The target is a TrmB transcriptional regulator from Methanohalobium, or possibly one domain of it.

Its sequence is: MIDFACKEFELDDVLKCALNLTKSELDIMNYFLRDTDRWVTTENIATELKLDLSTVQKAVKKLHSNEVLKRSQNNLDNGGYVYIYRIYSRREIKNLIMDIVYTWVNRVDNELDQWIMGEQDKQYSKSEKAPI

The binder is an antibody Fv with a heavy chain (HC) and a light chain (LC), and it starts as: VH: QVQLQQPGAELVKPGASVKLSCKASGYVNNYLAMHWVKQRPGHGLEWIGEIIIKLGLTNYNEKIQKKATLTADKSSSTAFMQLSSLTSEDSAVYYCARLDRSLRENVWGAGTTVTVSS VL: DILLTQSPAILSVSPGERVSFSCRASQSVETDLHWYQQRTNGSPRLLIKYAERLESGIPSRFSGSGSGTDFTLSINSVESEDIANYYCQQTFSSVYTFGSGTKLEIK

Predicted complex (target, then binder):
Amino acid sequence: MIDFACKEFELDDVLKCALNLTKSELDIMNYFLRDTDRWVTTENIATELKLDLSTVQKAVKKLHSNEVLKRSQNNLDNGGYVYIYRIYSRREIKNLIMDIVYTWVNRVDNELDQWIMGEQDKQYSKSEKAPI
Amino acid sequence: QVQLQQPGAELVKPGASVKLSCKASGYVNNYLAMHWVKQRPGHGLEWIGEIIIKLGLTNYNEKIQKKATLTADKSSSTAFMQLSSLTSEDSAVYYCARLDRSLRENVWGAGTTVTVSS
Amino acid sequence: DILLTQSPAILSVSPGERVSFSCRASQSVETDLHWYQQRTNGSPRLLIKYAERLESGIPSRFSGSGSGTDFTLSINSVESEDIANYYCQQTFSSVYTFGSGTKLEIK
């Protein structure tokens, strides 16, 4: 959890926390953000970032399932196919992140309300309140 | 996953006011906007405005701001729209909708039919 | 306010034909343009978000394209269940607006 009480946020911190990304997943997202008009394969990314292909595949799958990346399919001459990926616009990413932030705010509010209700139910026990 | 419940119909007289309700239930997030949309018979959709129920924050279509007032009761997760000084132009179906910014949530109520008739 | 002009007002096509709906904005809305279907006596239903993104559960015969001021919704093979009114909506401005709508009829 980012301690935001007396700290400044960088964009990377916002992306990492809102989308629950590892460092390598964030690096892959930032690769896409360098050129939002480009379609790439996971092999391209693995080569350019010098990352293991399976790591890139897992990260790209996560980013796609979270609606950060769109996916298309290029059919190969031999009957197989390869997926290509492109990031959504920065405005779309902002809107997604803001919805995630407000979902988190709502969950915190609900948890604190439940904590308040639990204290009222146990007032005769005189137990100390747990943080969080 | 949110469900929106609106009354089916309201019959009102010219010059009167009416207060329409939209109750959210299920997986409710009151930090997200509730939108209101008007549709007159044989006409298209007209965005009226939005309210964030938890915060009471509103944003209106400027052309109709004096006609409609958006309010909320956060304890019941209910949005309200009051329409004042009703005329025949206000006879319409009024929808509430939960639409987040990414449109990952896009849920519409069934609408309330308001009929302004003497 | 950003005006959205839809044309034509009525499309009448045979089953299986390709059909296209046009939406033109009075100023750029980038890609913040969405398409809705509304059947008789029904609530609006989201089809396409952000110009080209097909909503989950919507048949793949629907597609969207465009950016800036000119946008197109297409059905590549019209089915009888597609009889409805179709509306575009912009969310680029703080004041949202809808297009005038296009009615699809099947002959």

The site is mostly helical, running from the target's R91 through E92, N95, L96, D99, I100, Y102, T103, V105 and N106 to D109. It also takes in helical N66, the loop residues E67, Y88 and S89, and K70 on a strand. Binder residues always carry HC or LC here, and residues without a prefix are the target's. Numbering is sequential along each chain and follows no antibody scheme.

Every structure, gain, loss and tie described here is a computational estimate, not a measurement. Each candidate is made from the working design, the best so far, and is compared with it.

Is it fair to say that HC R104W outperforms the working design in predicted binding?

No, it falls far short. HC R104, in CDR-H3, rests against the target's E67 and L96, pairing a positive tip with an acidic neighbor and a flexible stem with a hydrophobic one. With tryptophan, the complex has no reliable modelled arrangement. A rigid, uncharged ring probably suits this mixed surface poorly, and the arginine stays.

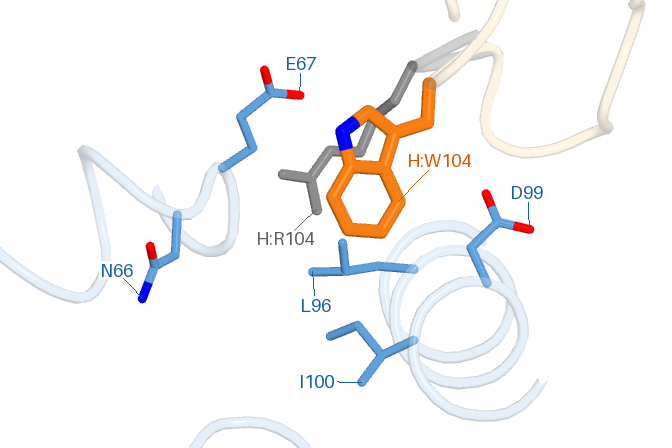
HC R104W is shown near the target's E67 and L96, with the old side chain gray, the new one orange and target residues blue. The close-ups each come from a single predicted structure, whose polar contacts are dashed; the discussion ignores those that don't recur across predictions.

What is the expected binding outcome of HC Y31D + HC R104K + LC Y50N?

Probably much weaker binding, and the candidate is dropped. HC Y31, in CDR-H1, lies against Y102, V105, N106 and D109 and hydrogen bonds to D109. LC Y50, in CDR-L2, leans on E92 and hydrogen bonds to N95. The candidate removes both rings, may put an acid beside D109, and changes the arginine next to E67 and L96. It cannot be placed on the target with confidence, and the blame cannot be divided.

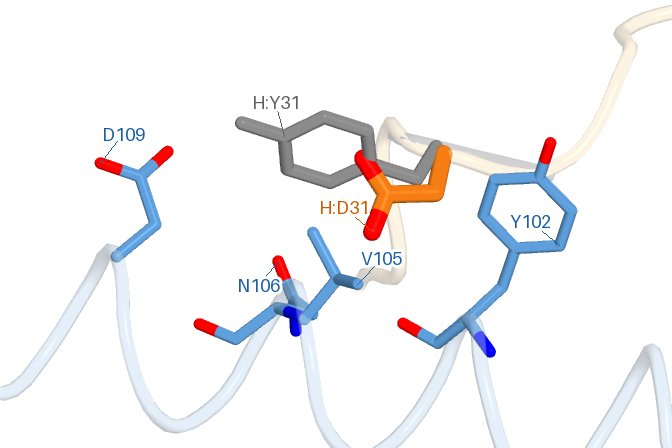
HC Y31D is laid onto the earlier design's pose beside the target's Y102, V105, N106 and D109.

Which direction does predicted binding move with HC N29L + HC S102H + LC R53H?

Sharply downward, so none of these is kept. HC N29 hydrogen bonds to the backbone of Y102, HC S102 hydrogen bonds to D99, and LC R53 forms salt bridges with E67 and E92 while touching Y88. Leucine has no polar side chain, and histidine is bulkier than serine and mostly neutral, unlike arginine. Any of these could matter, but no dependable pose emerges to tell them apart.

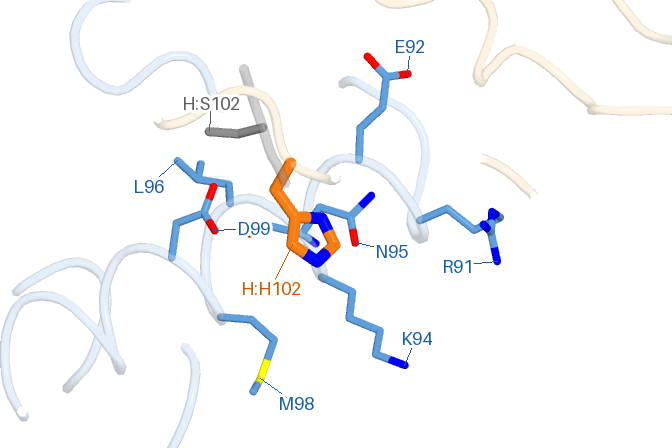
HC S102H is laid onto the earlier design's pose near the target's N95, L96, M98 and D99.

How is modelled binding affected by LC Y50F?

Negatively. Phenylalanine still sits against E92, but without the hydroxyl it loses the hydrogen bond to N95. That small polar group seems to earn its place on this polar stretch of helix, and the working design keeps tyrosine.

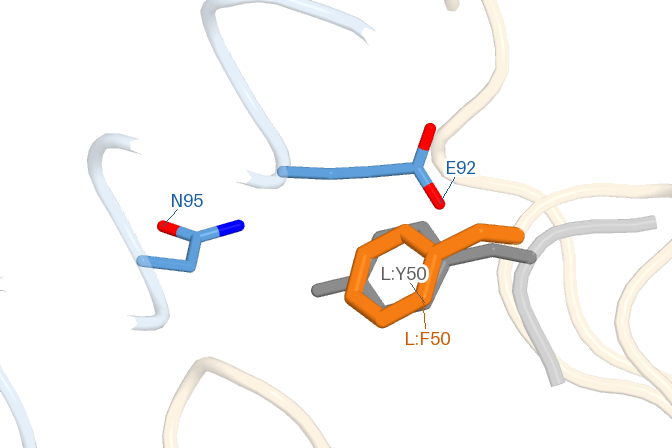
LC Y50F is shown with the target's E92 and N95.

Suppose LC F92Y is introduced. What happens to predicted binding?

It stays about where it was. This CDR-L3 ring lies against the target's R91 either way, and the added hydroxyl finds no partner on the target. The ring appears to be the useful part, and phenylalanine remains.

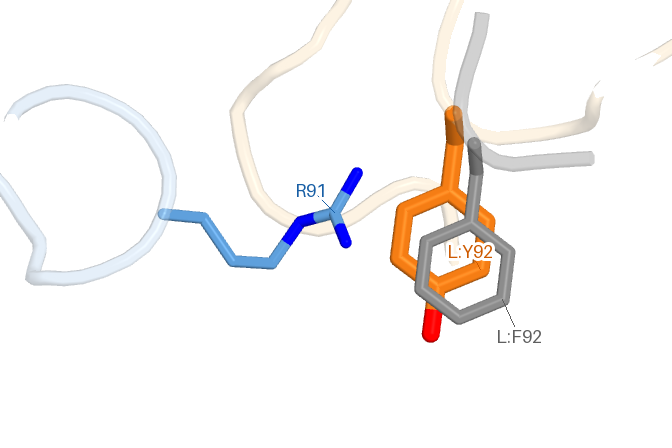
LC F92Y is shown beside the target's R91.

Is LC D32E predicted to be better, worse or a tie?

Better, and it becomes the working design. This CDR-L1 acid keeps its salt bridge with R91 and, one carbon longer, now also packs against the arginine. Nearby, LC F92 gains a backbone hydrogen bond to R91, while LC E30 loses its salt bridge to it. The extra reach plausibly gives a closer fit around R91 that outweighs the lost pairing.

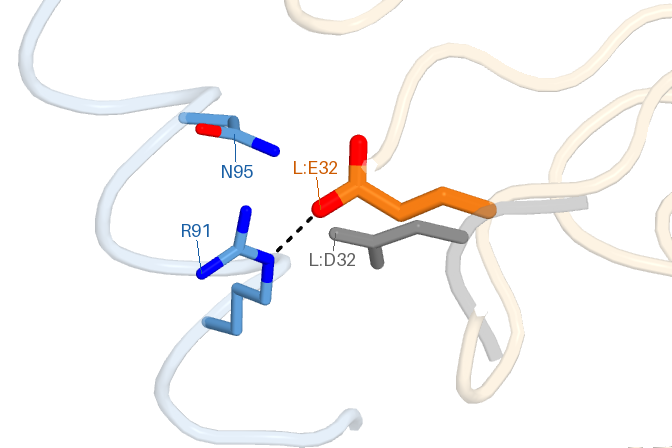
LC D32E is shown with the target's R91 and N95.

Would LC K49L be expected to outperform the working design?

No, it underperforms and is set aside. LC K49 is a framework residue, yet it makes a salt bridge with E67, whereas leucine has no lasting contact with the target. Elsewhere, LC E30 regains its bridge to R91 and HC R101 loses a backbone hydrogen bond to D99. Leaving E67 without its lysine partner is the likeliest cost.

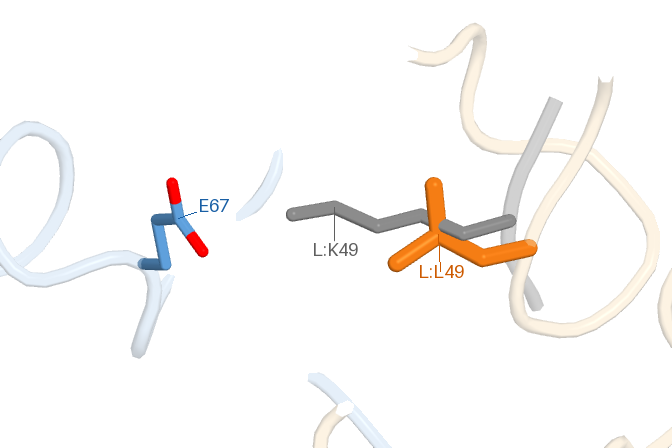
LC K49L is shown near the target's E67.

What binding outcome is expected from HC Y31P?

Probably a large loss, so it is not adopted. Proline can neither cover the patch from Y102 to D109 as tyrosine does nor donate a hydrogen bond to D109, and it may also bend CDR-H1. The model settles on no trustworthy pose, so lost contact and altered loop shape cannot be separated.

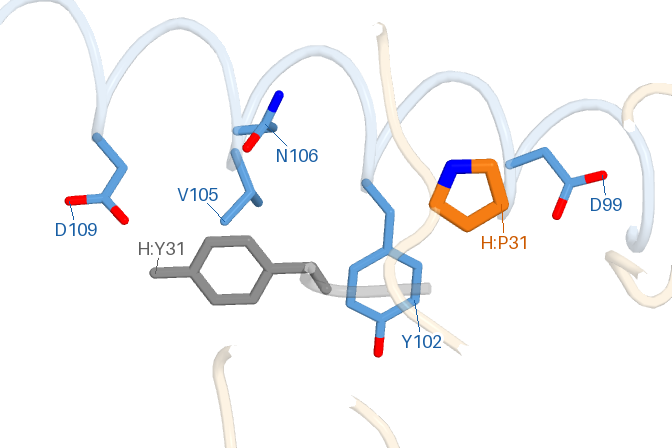
HC Y31P is laid onto the earlier design's pose near the target's Y102, V105, N106 and D109.

Which way does computed binding go with HC D100S?

Upward, and the replacement joins LC D32E in the working design. HC D100, in CDR-H3, presses close to the target's D99, putting negative charges side by side. Serine removes that charge and hydrogen bonds to D99 instead. Turning repulsion into attraction probably explains the gain, which comes even though HC R104 no longer rests on E67.

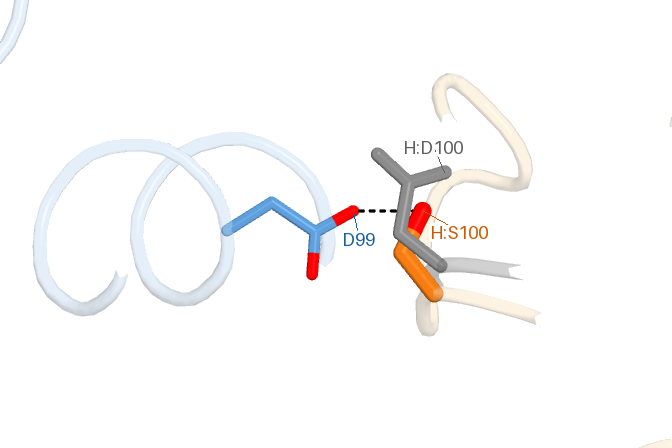
HC D100S is shown beside the target's D99.

How is predicted binding affected by LC F92Y on this updated design?

Hardly at all, and it is not taken up. Tyrosine lies against R91 as phenylalanine does. It also shows a backbone hydrogen bond to R91, but that needs no hydroxyl and has already appeared with phenylalanine.

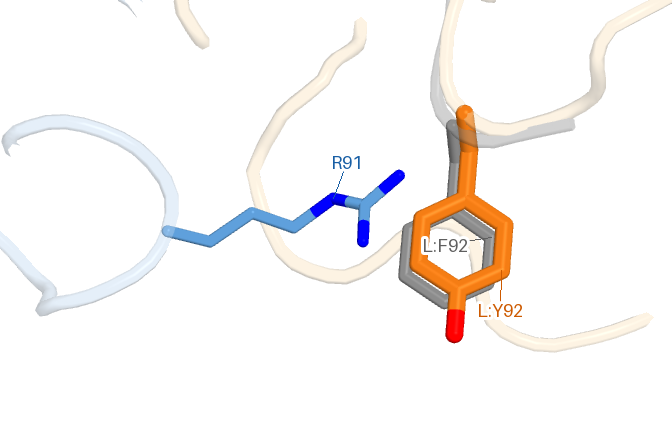
LC F92Y is shown next to the target's R91.

If HC S100K + HC R101N + LC R53S are introduced, what happens to modelled binding?

It drops steeply, and the working design stands. HC K100 trades the serine's hydrogen bond for packing and a salt bridge with D99, which looks attractive in isolation. However, HC N101 only grazes N95, where arginine lay against it and made a backbone hydrogen bond to D99. LC S53 keeps touching Y88 and hydrogen bonds to it, but gives up the salt bridge with E92. HC R104 also slips off L96. The losses seem to outweigh the new bonds, though no single replacement can be blamed.

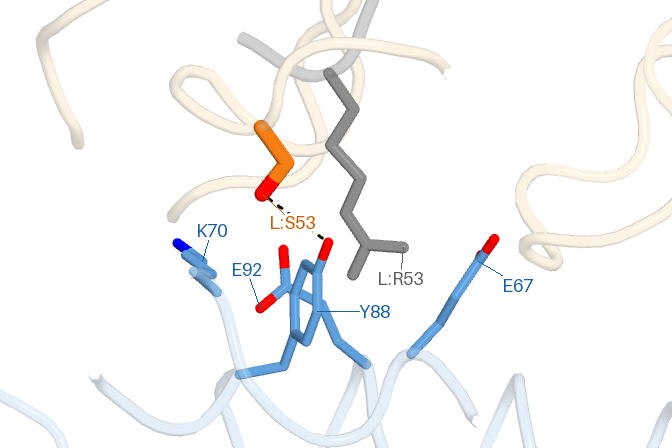
LC R53S is shown among the target's E67, K70, Y88 and E92.

Does the prediction for HC L32Q count as better, worse or a tie?

A tie, so leucine stays. In CDR-H1 it just brushes D99 and Y102. Glutamine settles against Y102 but makes no hydrogen bond to the target, and the extra contact brings no evident benefit.

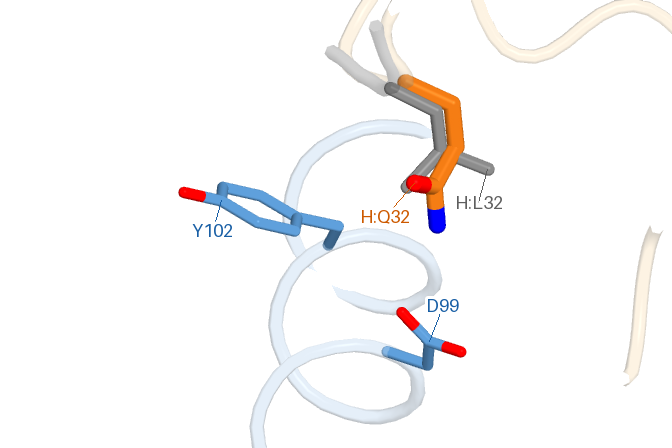
HC L32Q is shown with the target's D99 and Y102.

Is it fair to expect HC Y31W + HC L57K + HC R101K to outperform the working design?

Yes, it does in the prediction, and all three are carried forward. HC W31 covers Y102, V105, N106 and D109 as tyrosine did and keeps a hydrogen bond to D109. HC K101 preserves the contact with N95 and the backbone hydrogen bond to D99. HC position 57, in CDR-H2, stays clear of the target with either residue. The larger ring may fit its patch more fully, but the unchanged contacts do not explain the gain, and no replacement can claim it alone.

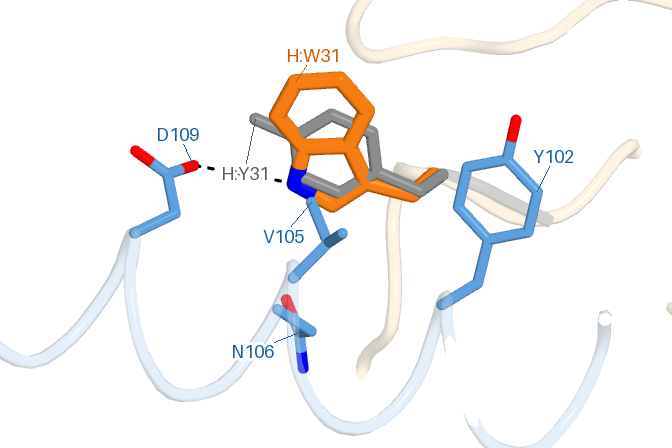
HC Y31W is shown against the target's Y102, V105, N106 and D109.

What is the expected outcome for binding of HC W31R?

Probably far weaker binding, and tryptophan is retained. Arginine forms a salt bridge with D109 and still touches V105, but the packing against Y102, N106 and D109 disappears. Together with the proline result, this suggests that the patch needs a broad aromatic face, for which a matching charge is no substitute.

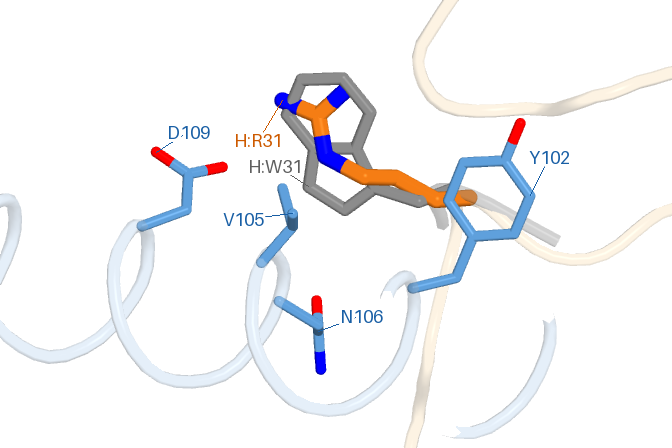
HC W31R is shown near the target's Y102, V105, N106 and D109.

In which direction does predicted binding move with HC L32Q on the current working design?

It stays essentially flat, and the replacement is left out. Leucine skims Y102, and glutamine skims both D99 and Y102. This position appears too marginal for the swap to matter.

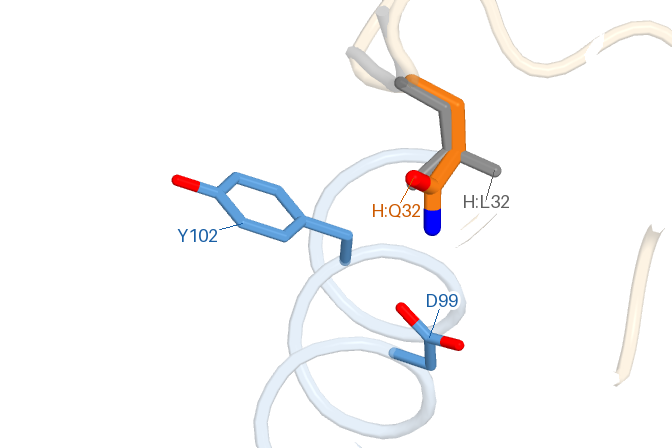
HC L32Q is shown beside the target's D99 and Y102.

Which design comes out best overall?

It carries HC Y31W + HC L57K + HC D100S + HC R101K + LC D32E. It is predicted to bind far better than the starting design, and its interface is modelled with confidence.

Its sequence is: VH: QVQLQQPGAELVKPGASVKLSCKASGYVNNWLAMHWVKQRPGHGLEWIGEIIIKLGKTNYNEKIQKKATLTADKSSSTAFMQLSSLTSEDSAVYYCARLSKSLRENVWGAGTTVTVSS VL: DILLTQSPAILSVSPGERVSFSCRASQSVETELHWYQQRTNGSPRLLIKYAERLESGIPSRFSGSGSGTDFTLSINSVESEDIANYYCQQTFSSVYTFGSGTKLEIK

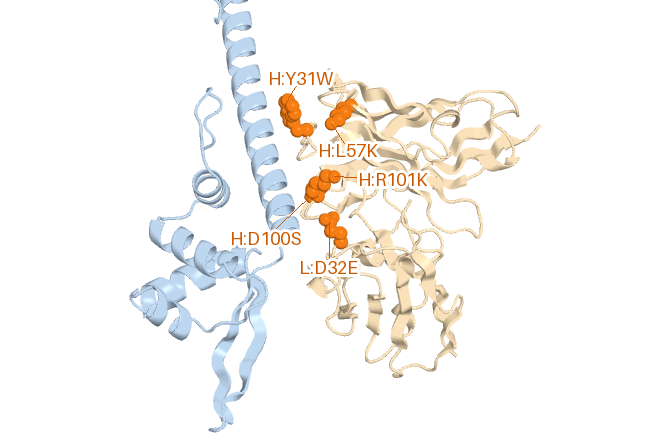
The whole final complex is shown with the target pale blue, the binder pale orange and the side chains that differ from the start as orange spheres.

What does this target want from a binder?

The predictions favor a large aromatic side chain at HC 31, spread over Y102, V105 and N106 and able to hydrogen bond to D109. Around D99 they favor a neutral hydrogen-bonding residue, serine, at HC 100. The best design supports this with HC S102 and a long basic side chain at HC 101, though neither position is tested alone. At R91, glutamate is preferred to aspartate at LC 32, and either phenylalanine or tyrosine serves at LC 92.

The acidic E67 and E92 appear to want positive partners: lysine at LC 49, arginine at HC 104, which also reaches L96, and, less certainly, arginine at LC 53. LC 50 does better as tyrosine, with its hydroxyl on N95, while HC 32 accepts leucine or glutamine alike.

The predictions argue against an acid beside D99, proline or arginine at HC 31, tryptophan at HC 104, and removing the charge at LC 49 or the hydroxyl at LC 50. They also caution against buying a new salt bridge at the price of broad packing.